Biochemist: The target is eukaryotic translation initiation factor 2D from Schizaphis graminum, possibly a single domain of it, and the binder is a nanobody.

Target: MHRTEISVLNTDTKKNLKKKINNIEMTVNNRSGNKKVTLVNNLELYGVDVLKFSKECQHGVAASTTINDIPNAQNRQVQIQGSQVPFVYKLLTDQYKIPAKFIRGHETYIKKQKK

Starting nanobody: DVQLVESGGGLVQPGGSLRLSCAYSGSISTLLAMDWYRQAPGKERELVAGIYVGKSGSADSTNYADSVKGRFTISRDSAKNTVYLQMNSLKPEDTAVYYCNARFMNDEGLEQYWGQGTQVTVSS

Folding the sequences together gives this model.
Amino acid sequence: MHRTEISVLNTDTKKNLKKKINNIEMTVNNRSGNKKVTLVNNLELYGVDVLKFSKECQHGVAASTTINDIPNAQNRQVQIQGSQVPFVYKLLTDQYKIPAKFIRGHETYIKKQKK
Amino acid sequence: DVQLVESGGGLVQPGGSLRLSCAYSGSISTLLAMDWYRQAPGKERELVAGIYVGKSGSADSTNYADSVKGRFTISRDSAKNTVYLQMNSLKPEDTAVYYCNARFMNDEGLEQYWGQGTQVTVSS
């Protein structure tokens, strides 16, 4: 018969560590030659389910997607074959209701690609 | 400001169970997500489980580290402003300080808060 006497660690010191959250980042990189990929970072910080998001991208642009693990677990990256920034931006703002001010990478891309 | 209070840690034998709680208060902001992390001595902090509050009428979604799938369950009680981590079939490698991490949307932006941590020790 064993009674475990555990001193409960009291962690309610009222001190909570606040950290600035990075914006969602979209970038288009060259893989090899003329092939491009779209990388989307910090989705999980904004409460986006990356498994669901990846499938939505795959179906929406008919392109391969990959979820890349990052050592910091808050930063799984979604990789989408091709140059897909306009689709991703619309998905985040329209379906996920993320305000545009928290999303980066579309304004530079749109400027460069507008025609 | 938001305040987070973790509880439920302790010393337990291998194969045992614990339930961690993370209660939040003082918030007029909307909770977007809550994660549990752990950090063992000399190691980097790692994600254990996350719960993502459903948007536009969607149900919450959950995610787990491979090392805890099938053993740990994350859940949310919105009436109590609390997220739980049920930890079953505990192993010595689960020994760590466990932290909750909450992300909120408010009028000024998106903010992230960490709790102070609660110790979990799994030992014979």

How does it sit?

Structural biologist: The model cannot place it on the target with any confidence. All structures and binding effects here are computed, not measured. Residues are numbered sequentially along each chain, not by an antibody scheme, and every change is in the nanobody.

Biochemist: What does p.Tyr52Met do in CDR2?

Structural biologist: The mutant scores below the start. It trades an aromatic ring and hydroxyl for a flexible chain, but neither version docks reliably, so contacts cannot explain the drop.

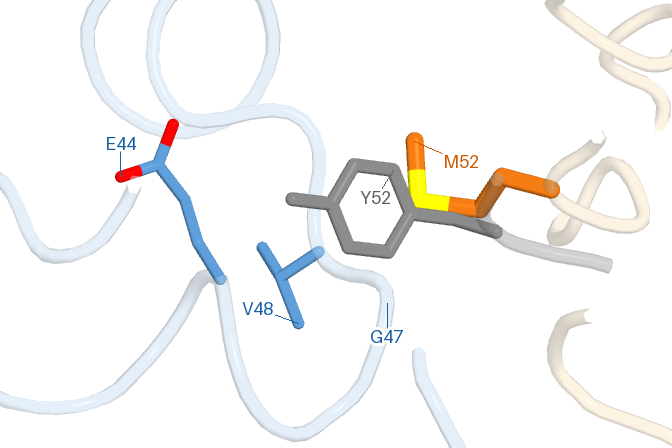
The p.Tyr52Met site with target Glu44, Gly47 and Val48; close-ups show the old side chain in gray, the new in orange and target residues in blue. Each close-up shows one of several predicted models, with close polar atoms joined by dashes; some don't hold up in repeat predictions, and the text doesn't count them.

Biochemist: And p.Leu32Met in CDR1, with p.Asn101Trp and p.Leu110Met in CDR3?

Structural biologist: That combination is less likely to bind than the start, by the model. Two methionines and a bulky tryptophan leave the placement just as uncertain.

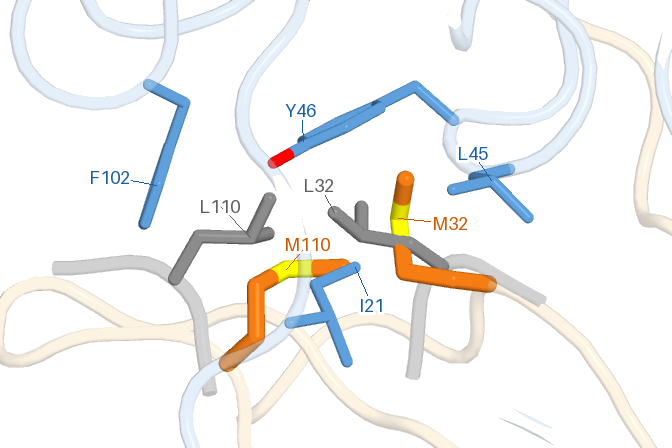
The p.Leu110Met and p.Leu32Met sites with target Ile21, Leu45, Tyr46 and Phe102.

Biochemist: What about p.Leu32Val, p.Asn101Asp and p.Leu110Tyr?

Structural biologist: Together they are predicted to impair binding. They bring a shorter side chain, a negative charge and a ring, with no dependable structure to show which matters.

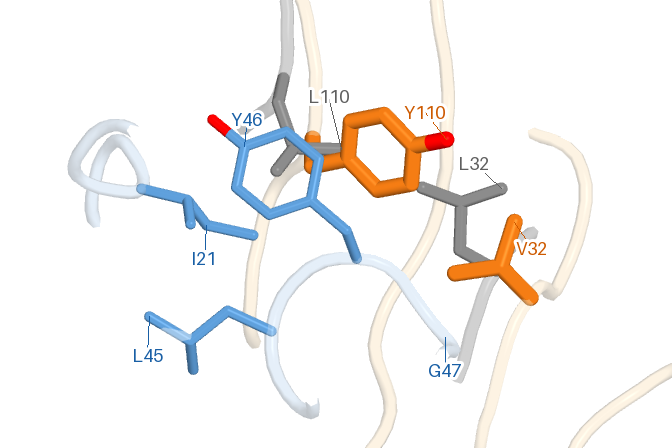
The p.Leu110Tyr and p.Leu32Val sites with target Ile21, Leu45, Tyr46 and Gly47.

Biochemist: Take p.Tyr52Gln and p.Lys55Asn in CDR2, plus p.Arg103Lys in CDR3.

Structural biologist: This mutant scores below the start. It gives up a ring, a positive charge and arginine's branched hydrogen-bonding tip, and its position on the target stays unresolved.

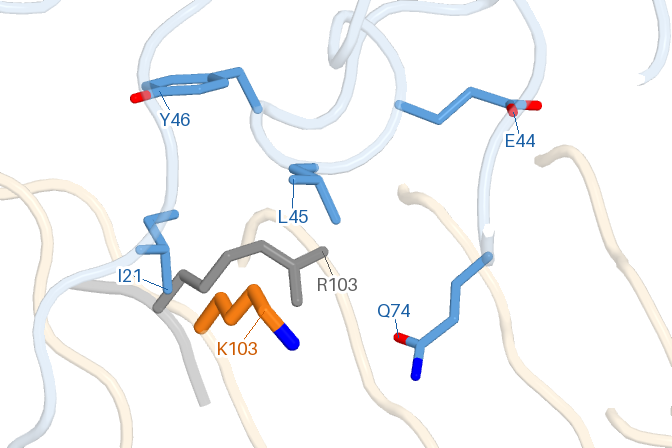
The p.Arg103Lys site with target Ile21, Glu44, Leu45, Tyr46 and Gln74.

Biochemist: How do p.Asn101His, p.Gly109Trp and p.Gln112Trp fare?

Structural biologist: Predicted binding is weaker than for the start. Loading CDR3 with aromatic rings yields no trustworthy docking, so none of these changes is kept.

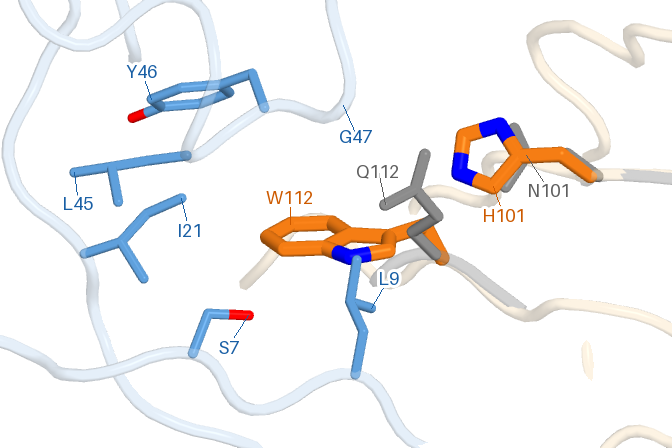
The p.Gln112Trp and p.Asn101His sites, old binder overlaid on the new pose, with target Ile21, Leu45 and Tyr46.

Biochemist: What about p.Met105Leu, in CDR3?

Structural biologist: It is far more likely to bind, by the model, and becomes the current lead. A well-defined complex appears, with Leu105 resting against target Tyr46, in a helix, and Phe102, in a loop. Leucine is branched and less flexible than methionine, so it probably fits those rings at a smaller cost in lost motion. This change stands alone, so the credit is its own.

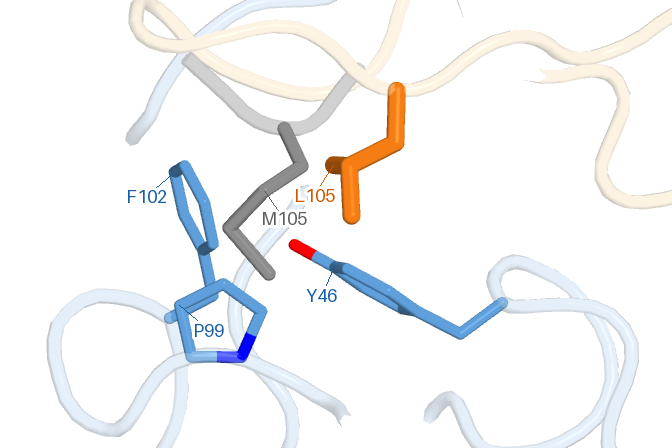
The p.Met105Leu site with target Tyr46, Pro99 and Phe102.

Biochemist: On that background, p.Tyr52Ile with the CDR3 changes p.Asp107Ser and p.Tyr113Lys?

Structural biologist: The mutant scores far below the current lead and no longer docks convincingly. In the lead, Tyr52 hydrogen-bonds to target Glu44 and lies along Gly47, Val48 and Asp49. Asp107 makes a backbone hydrogen bond to target Lys101, while Tyr113 has no lasting partner. Isoleucine cannot reproduce tyrosine's side-chain hydrogen bond, making it a suspect, though not an isolated one.

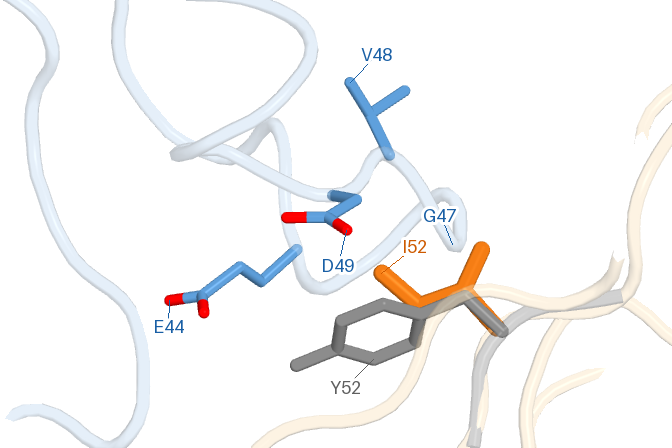
The p.Tyr52Ile site, overlaid on the earlier pose, with target Glu44, Gly47, Val48 and Asp49.

Biochemist: And p.Tyr52Ile with p.Lys55Arg and p.Gly109Phe?

Structural biologist: This one is predicted to bind more weakly than the current lead. The nanobody shifts, and Ile52 retains only target Gly47. Lys55 merely grazed target Tyr96, whereas Arg55 hydrogen-bonds to the backbone of Gly47 and Lys97 and meets Ile98. Position 109 goes from brushing target Phe102 to lying on the Lys18 to Lys20 strand. But the nanobody's Arg103 loses its bonds to the backbone of target Glu44 and Leu45, and its Tyr37 leaves target Gln74. The new contacts apparently do not repay those losses.

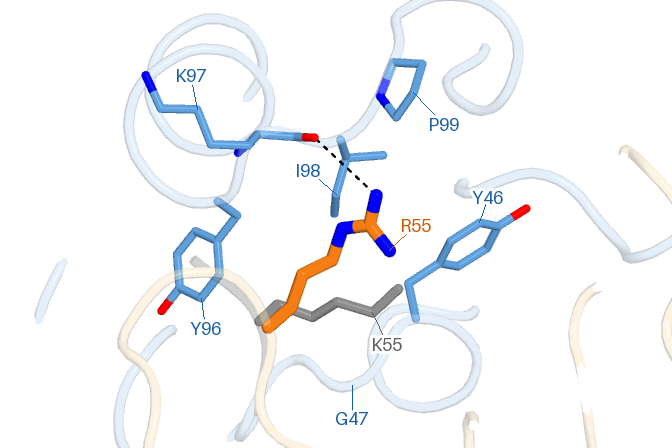
The p.Lys55Arg site, old binder overlaid on the new pose, with target Gly47, Tyr96, Lys97 and Ile98.

Biochemist: What happens with p.Leu32Val, p.Ser58Arg in CDR2, and p.Asp107Lys?

Structural biologist: They are predicted to improve binding, and this mutant becomes the current lead. The pose shifts, yet position 32 still touches target Tyr46, and 107 keeps its backbone bond to target Lys101. Ser58 had no consistent contact; Arg58 forms a salt bridge with target Glu56 and both hydrogen-bonds to and leans on Tyr96. That reach plausibly outweighs sitting near the target's positive Lys52, although the three changes cannot be separated.

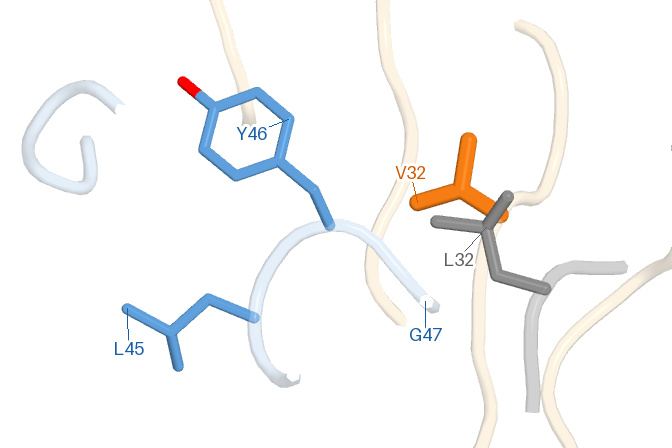
The p.Leu32Val site with target Leu45, Tyr46 and Gly47.

Biochemist: Then p.Lys55Arg with p.Asn106Lys and p.Gly109Ala in CDR3?

Structural biologist: This mutant scores above the current lead and replaces it. Where lysine only skimmed target Tyr96, Arg55 hydrogen-bonds to the backbone of target Lys97. The nanobody's Glu108 also gains a salt bridge to target Lys101, while positions 106 and 109 still just brush Phe102. The added polar links may explain the gain. Arg55 also appeared in a lower-scoring mutant, so its company matters.

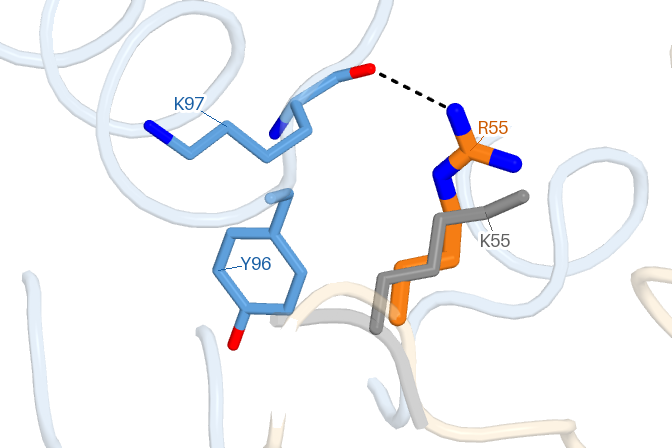
The p.Lys55Arg site with target Tyr96 and Lys97.

Biochemist: What of p.Arg58Ser, p.Ala109Glu and p.Gln112Phe?

Structural biologist: By the model, binding becomes much less likely. No reliable arrangement survives. Serine cannot replace Arg58's salt bridge to target Glu56, a charge arrives beside target Phe102, and a ring replaces the glutamine that lay against target Ile21. Any of these could contribute.

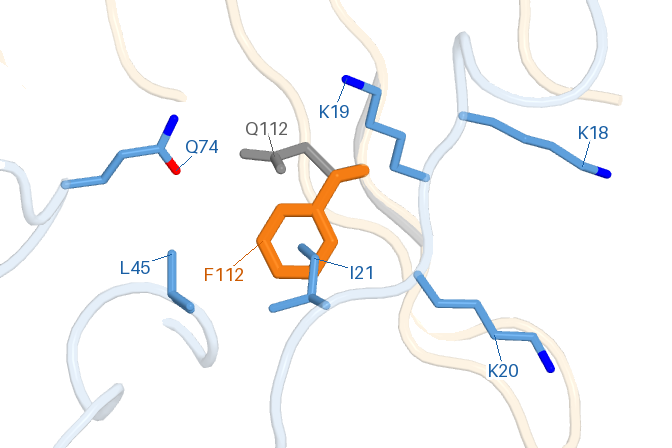
The p.Gln112Phe site, overlaid on the earlier pose, with target Lys18, Lys19, Lys20 and Ile21.

Biochemist: And p.Arg58Tyr, p.Ala109Gly and p.Tyr113Arg?

Structural biologist: These are predicted to impair binding severely. The placement becomes uncertain again. Tyrosine at 58 offers bulk but no charge for target Glu56, and glycine may loosen CDR3. The nanobody's Tyr113 now rests on target Lys18 in the lead, so arginine there could bring like charges together.

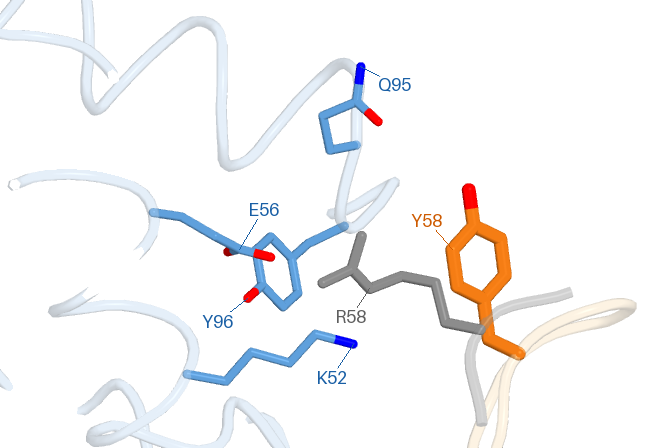
The p.Arg58Tyr site, overlaid on the earlier pose, with target Lys52, Glu56, Gln95 and Tyr96.

Biochemist: How about p.Tyr52Met, p.Arg55Phe and p.Ala109Ser?

Structural biologist: The mutant scores below the current lead. Met52 keeps target Gly47 and Asp49 but loses Glu44 and Val48. Phe55 trades the hydrogen bond to target Lys97 for packing against Tyr46 and Lys97 to Pro99, and Ser109 remains marginal. Meanwhile the nanobody's Arg58 lets go of target Tyr96, and its Leu105 of target Tyr46. The extra hydrophobic contact seems a poor exchange.

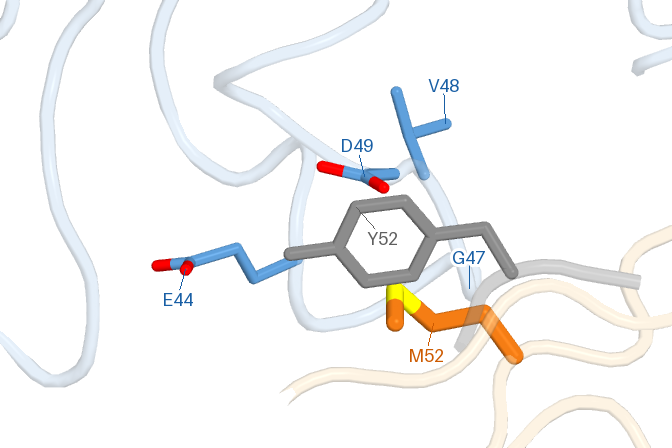
The p.Tyr52Met site with target Glu44, Gly47, Val48 and Asp49.

Biochemist: What does p.Gln112Glu do alone?

Structural biologist: Predicted binding is essentially unchanged, so the current lead stays. Position 112 leaves target Ile21 and only grazes Leu17 and Lys18. As the nanobody shifts, its Ser61 hydrogen-bonds to target Lys52 and its Arg58 moves away from that lysine. The gains and losses may simply cancel.

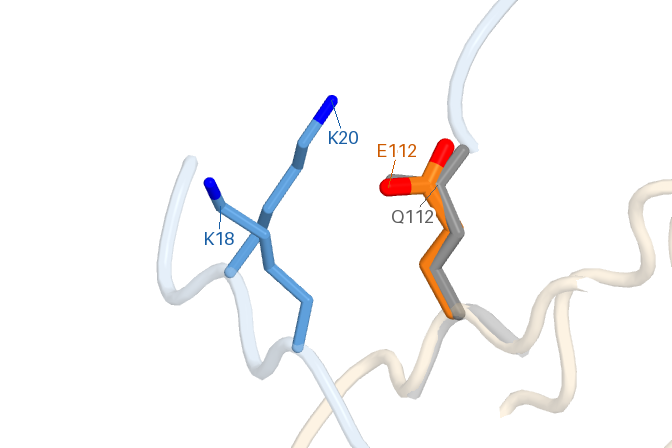
The p.Gln112Glu site, old binder overlaid on the new pose, with target Lys18 and Lys20.

Biochemist: And its neighbor, p.Glu111Leu?

Structural biologist: It scores about level with the current lead and is not kept. Glu111 hardly reached target Lys18 and Ile21, and after a shift in pose Leu111 has no regular partner. That suggests the side chain contributes little here.

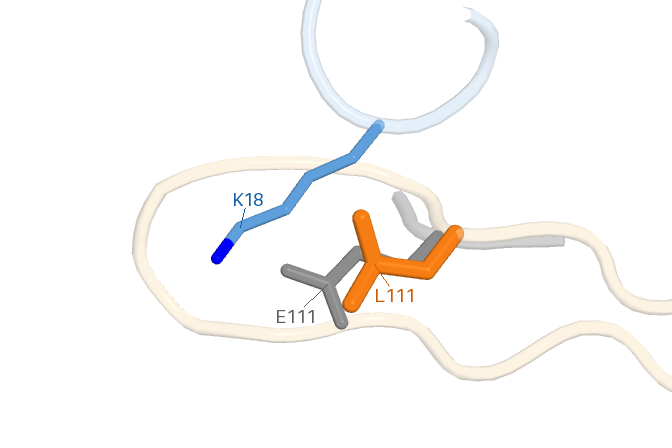
The p.Glu111Leu site with target Lys18.

Biochemist: What about p.Met34Val in CDR1 with p.Leu110Ser?

Structural biologist: This mutant is predicted to bind more tightly and becomes the current lead. Neither residue at 34 steadily touches the target. Leu110 lay against target Ile21, Leu45 and Tyr46; Ser110 touches Ile21, Tyr46 and Phe102 and adds a main-chain hydrogen bond with Ile21. Framework residues Leu4 and Trp114 gain backbone bonds to target Asn16, and Arg55 settles against target Lys97, though Glu108 loses its salt bridge. Perhaps the smaller serine lets the backbones approach, but an indirect effect of Val34 remains possible.

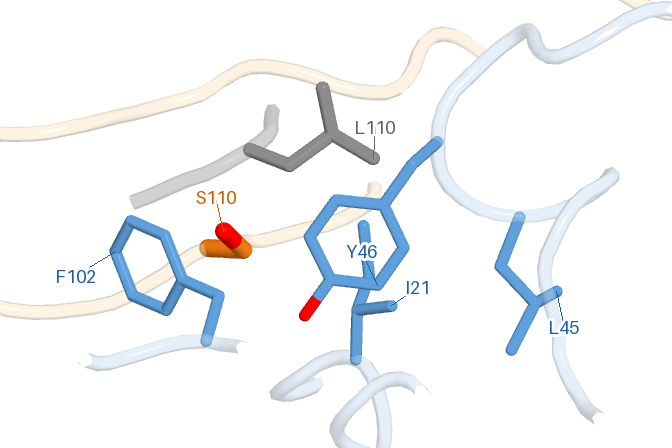
The p.Leu110Ser site with target Ile21, Leu45, Tyr46 and Phe102.

Biochemist: And p.Arg58Ser, p.Ala109Gly and p.Gln112Thr?

Structural biologist: That mutant falls far below the current lead in score. The model can no longer place it firmly. In the lead, Gln112 pairs backbones with target Lys19 and rests against Lys19 and Ile21, while Ala109 skims Lys20 and Phe102. Shortening those side chains may disturb CDR3 just as position 58 loses its hold on target Glu56 and Tyr96.

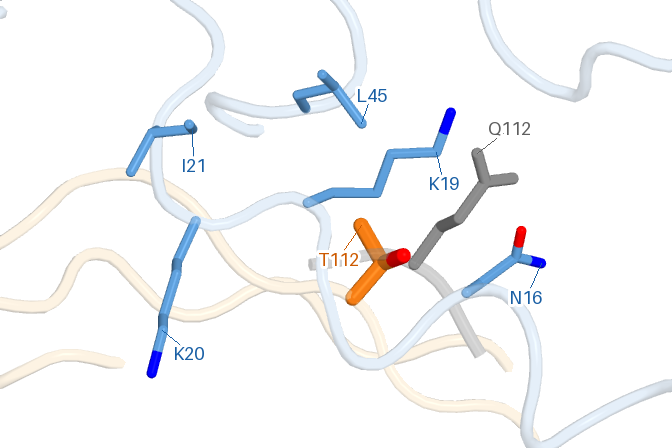
The p.Gln112Thr site with target Asn16, Lys19, Lys20 and Ile21.

Biochemist: Which design comes out best overall?

Structural biologist: The one carrying p.Leu32Val, p.Met34Val, p.Lys55Arg, p.Ser58Arg, p.Met105Leu, p.Asn106Lys, p.Asp107Lys, p.Gly109Ala and p.Leu110Ser. It scores far above the start, with a confidently predicted interface.

Final nanobody: DVQLVESGGGLVQPGGSLRLSCAYSGSISTLVAVDWYRQAPGKERELVAGIYVGRSGRADSTNYADSVKGRFTISRDSAKNTVYLQMNSLKPEDTAVYYCNARFLKKEASEQYWGQGTQVTVSS

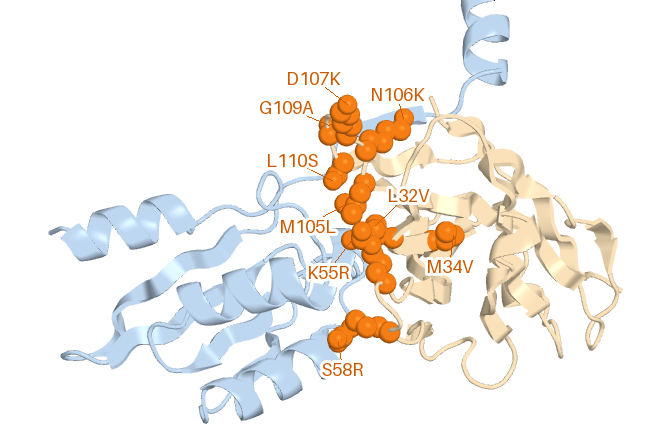
The final complex, target in pale blue and nanobody in pale orange, with side chains that differ from the start as orange spheres.

Biochemist: So what does this target want from a binder?

Structural biologist: The predictions favor a compact hydrophobic side chain against target Tyr46 and Phe102. Leucine at nanobody position 105 is the only gain traced to a single change, and Val32 also meets Tyr46.

In CDR2, they favor Tyr52, whose ring covers target Gly47 to Asp49 and which hydrogen-bonds to Glu44. Arginine suits position 55, bonding to the backbone of target Tyr96 and Lys97, and position 58, reaching target Glu56 and Tyr96.

In CDR3, Arg103 holds the backbone of target Glu44 and Leu45. A small Ser110, with Gln112 and framework Trp114, pairs backbones with target Ile21, Lys19 and Leu17 respectively. The nanobody's Asp35 and Tyr37 add hydrogen bonds to target Gln74.

The predictions argue against replacing Tyr52 or Arg58: every mutant that does so scores lower, and each one lacking the lead's Arg58 loses its pose, though always with other changes alongside. Adding aromatic bulk never pays in the combinations tried, so more contact alone is not enough.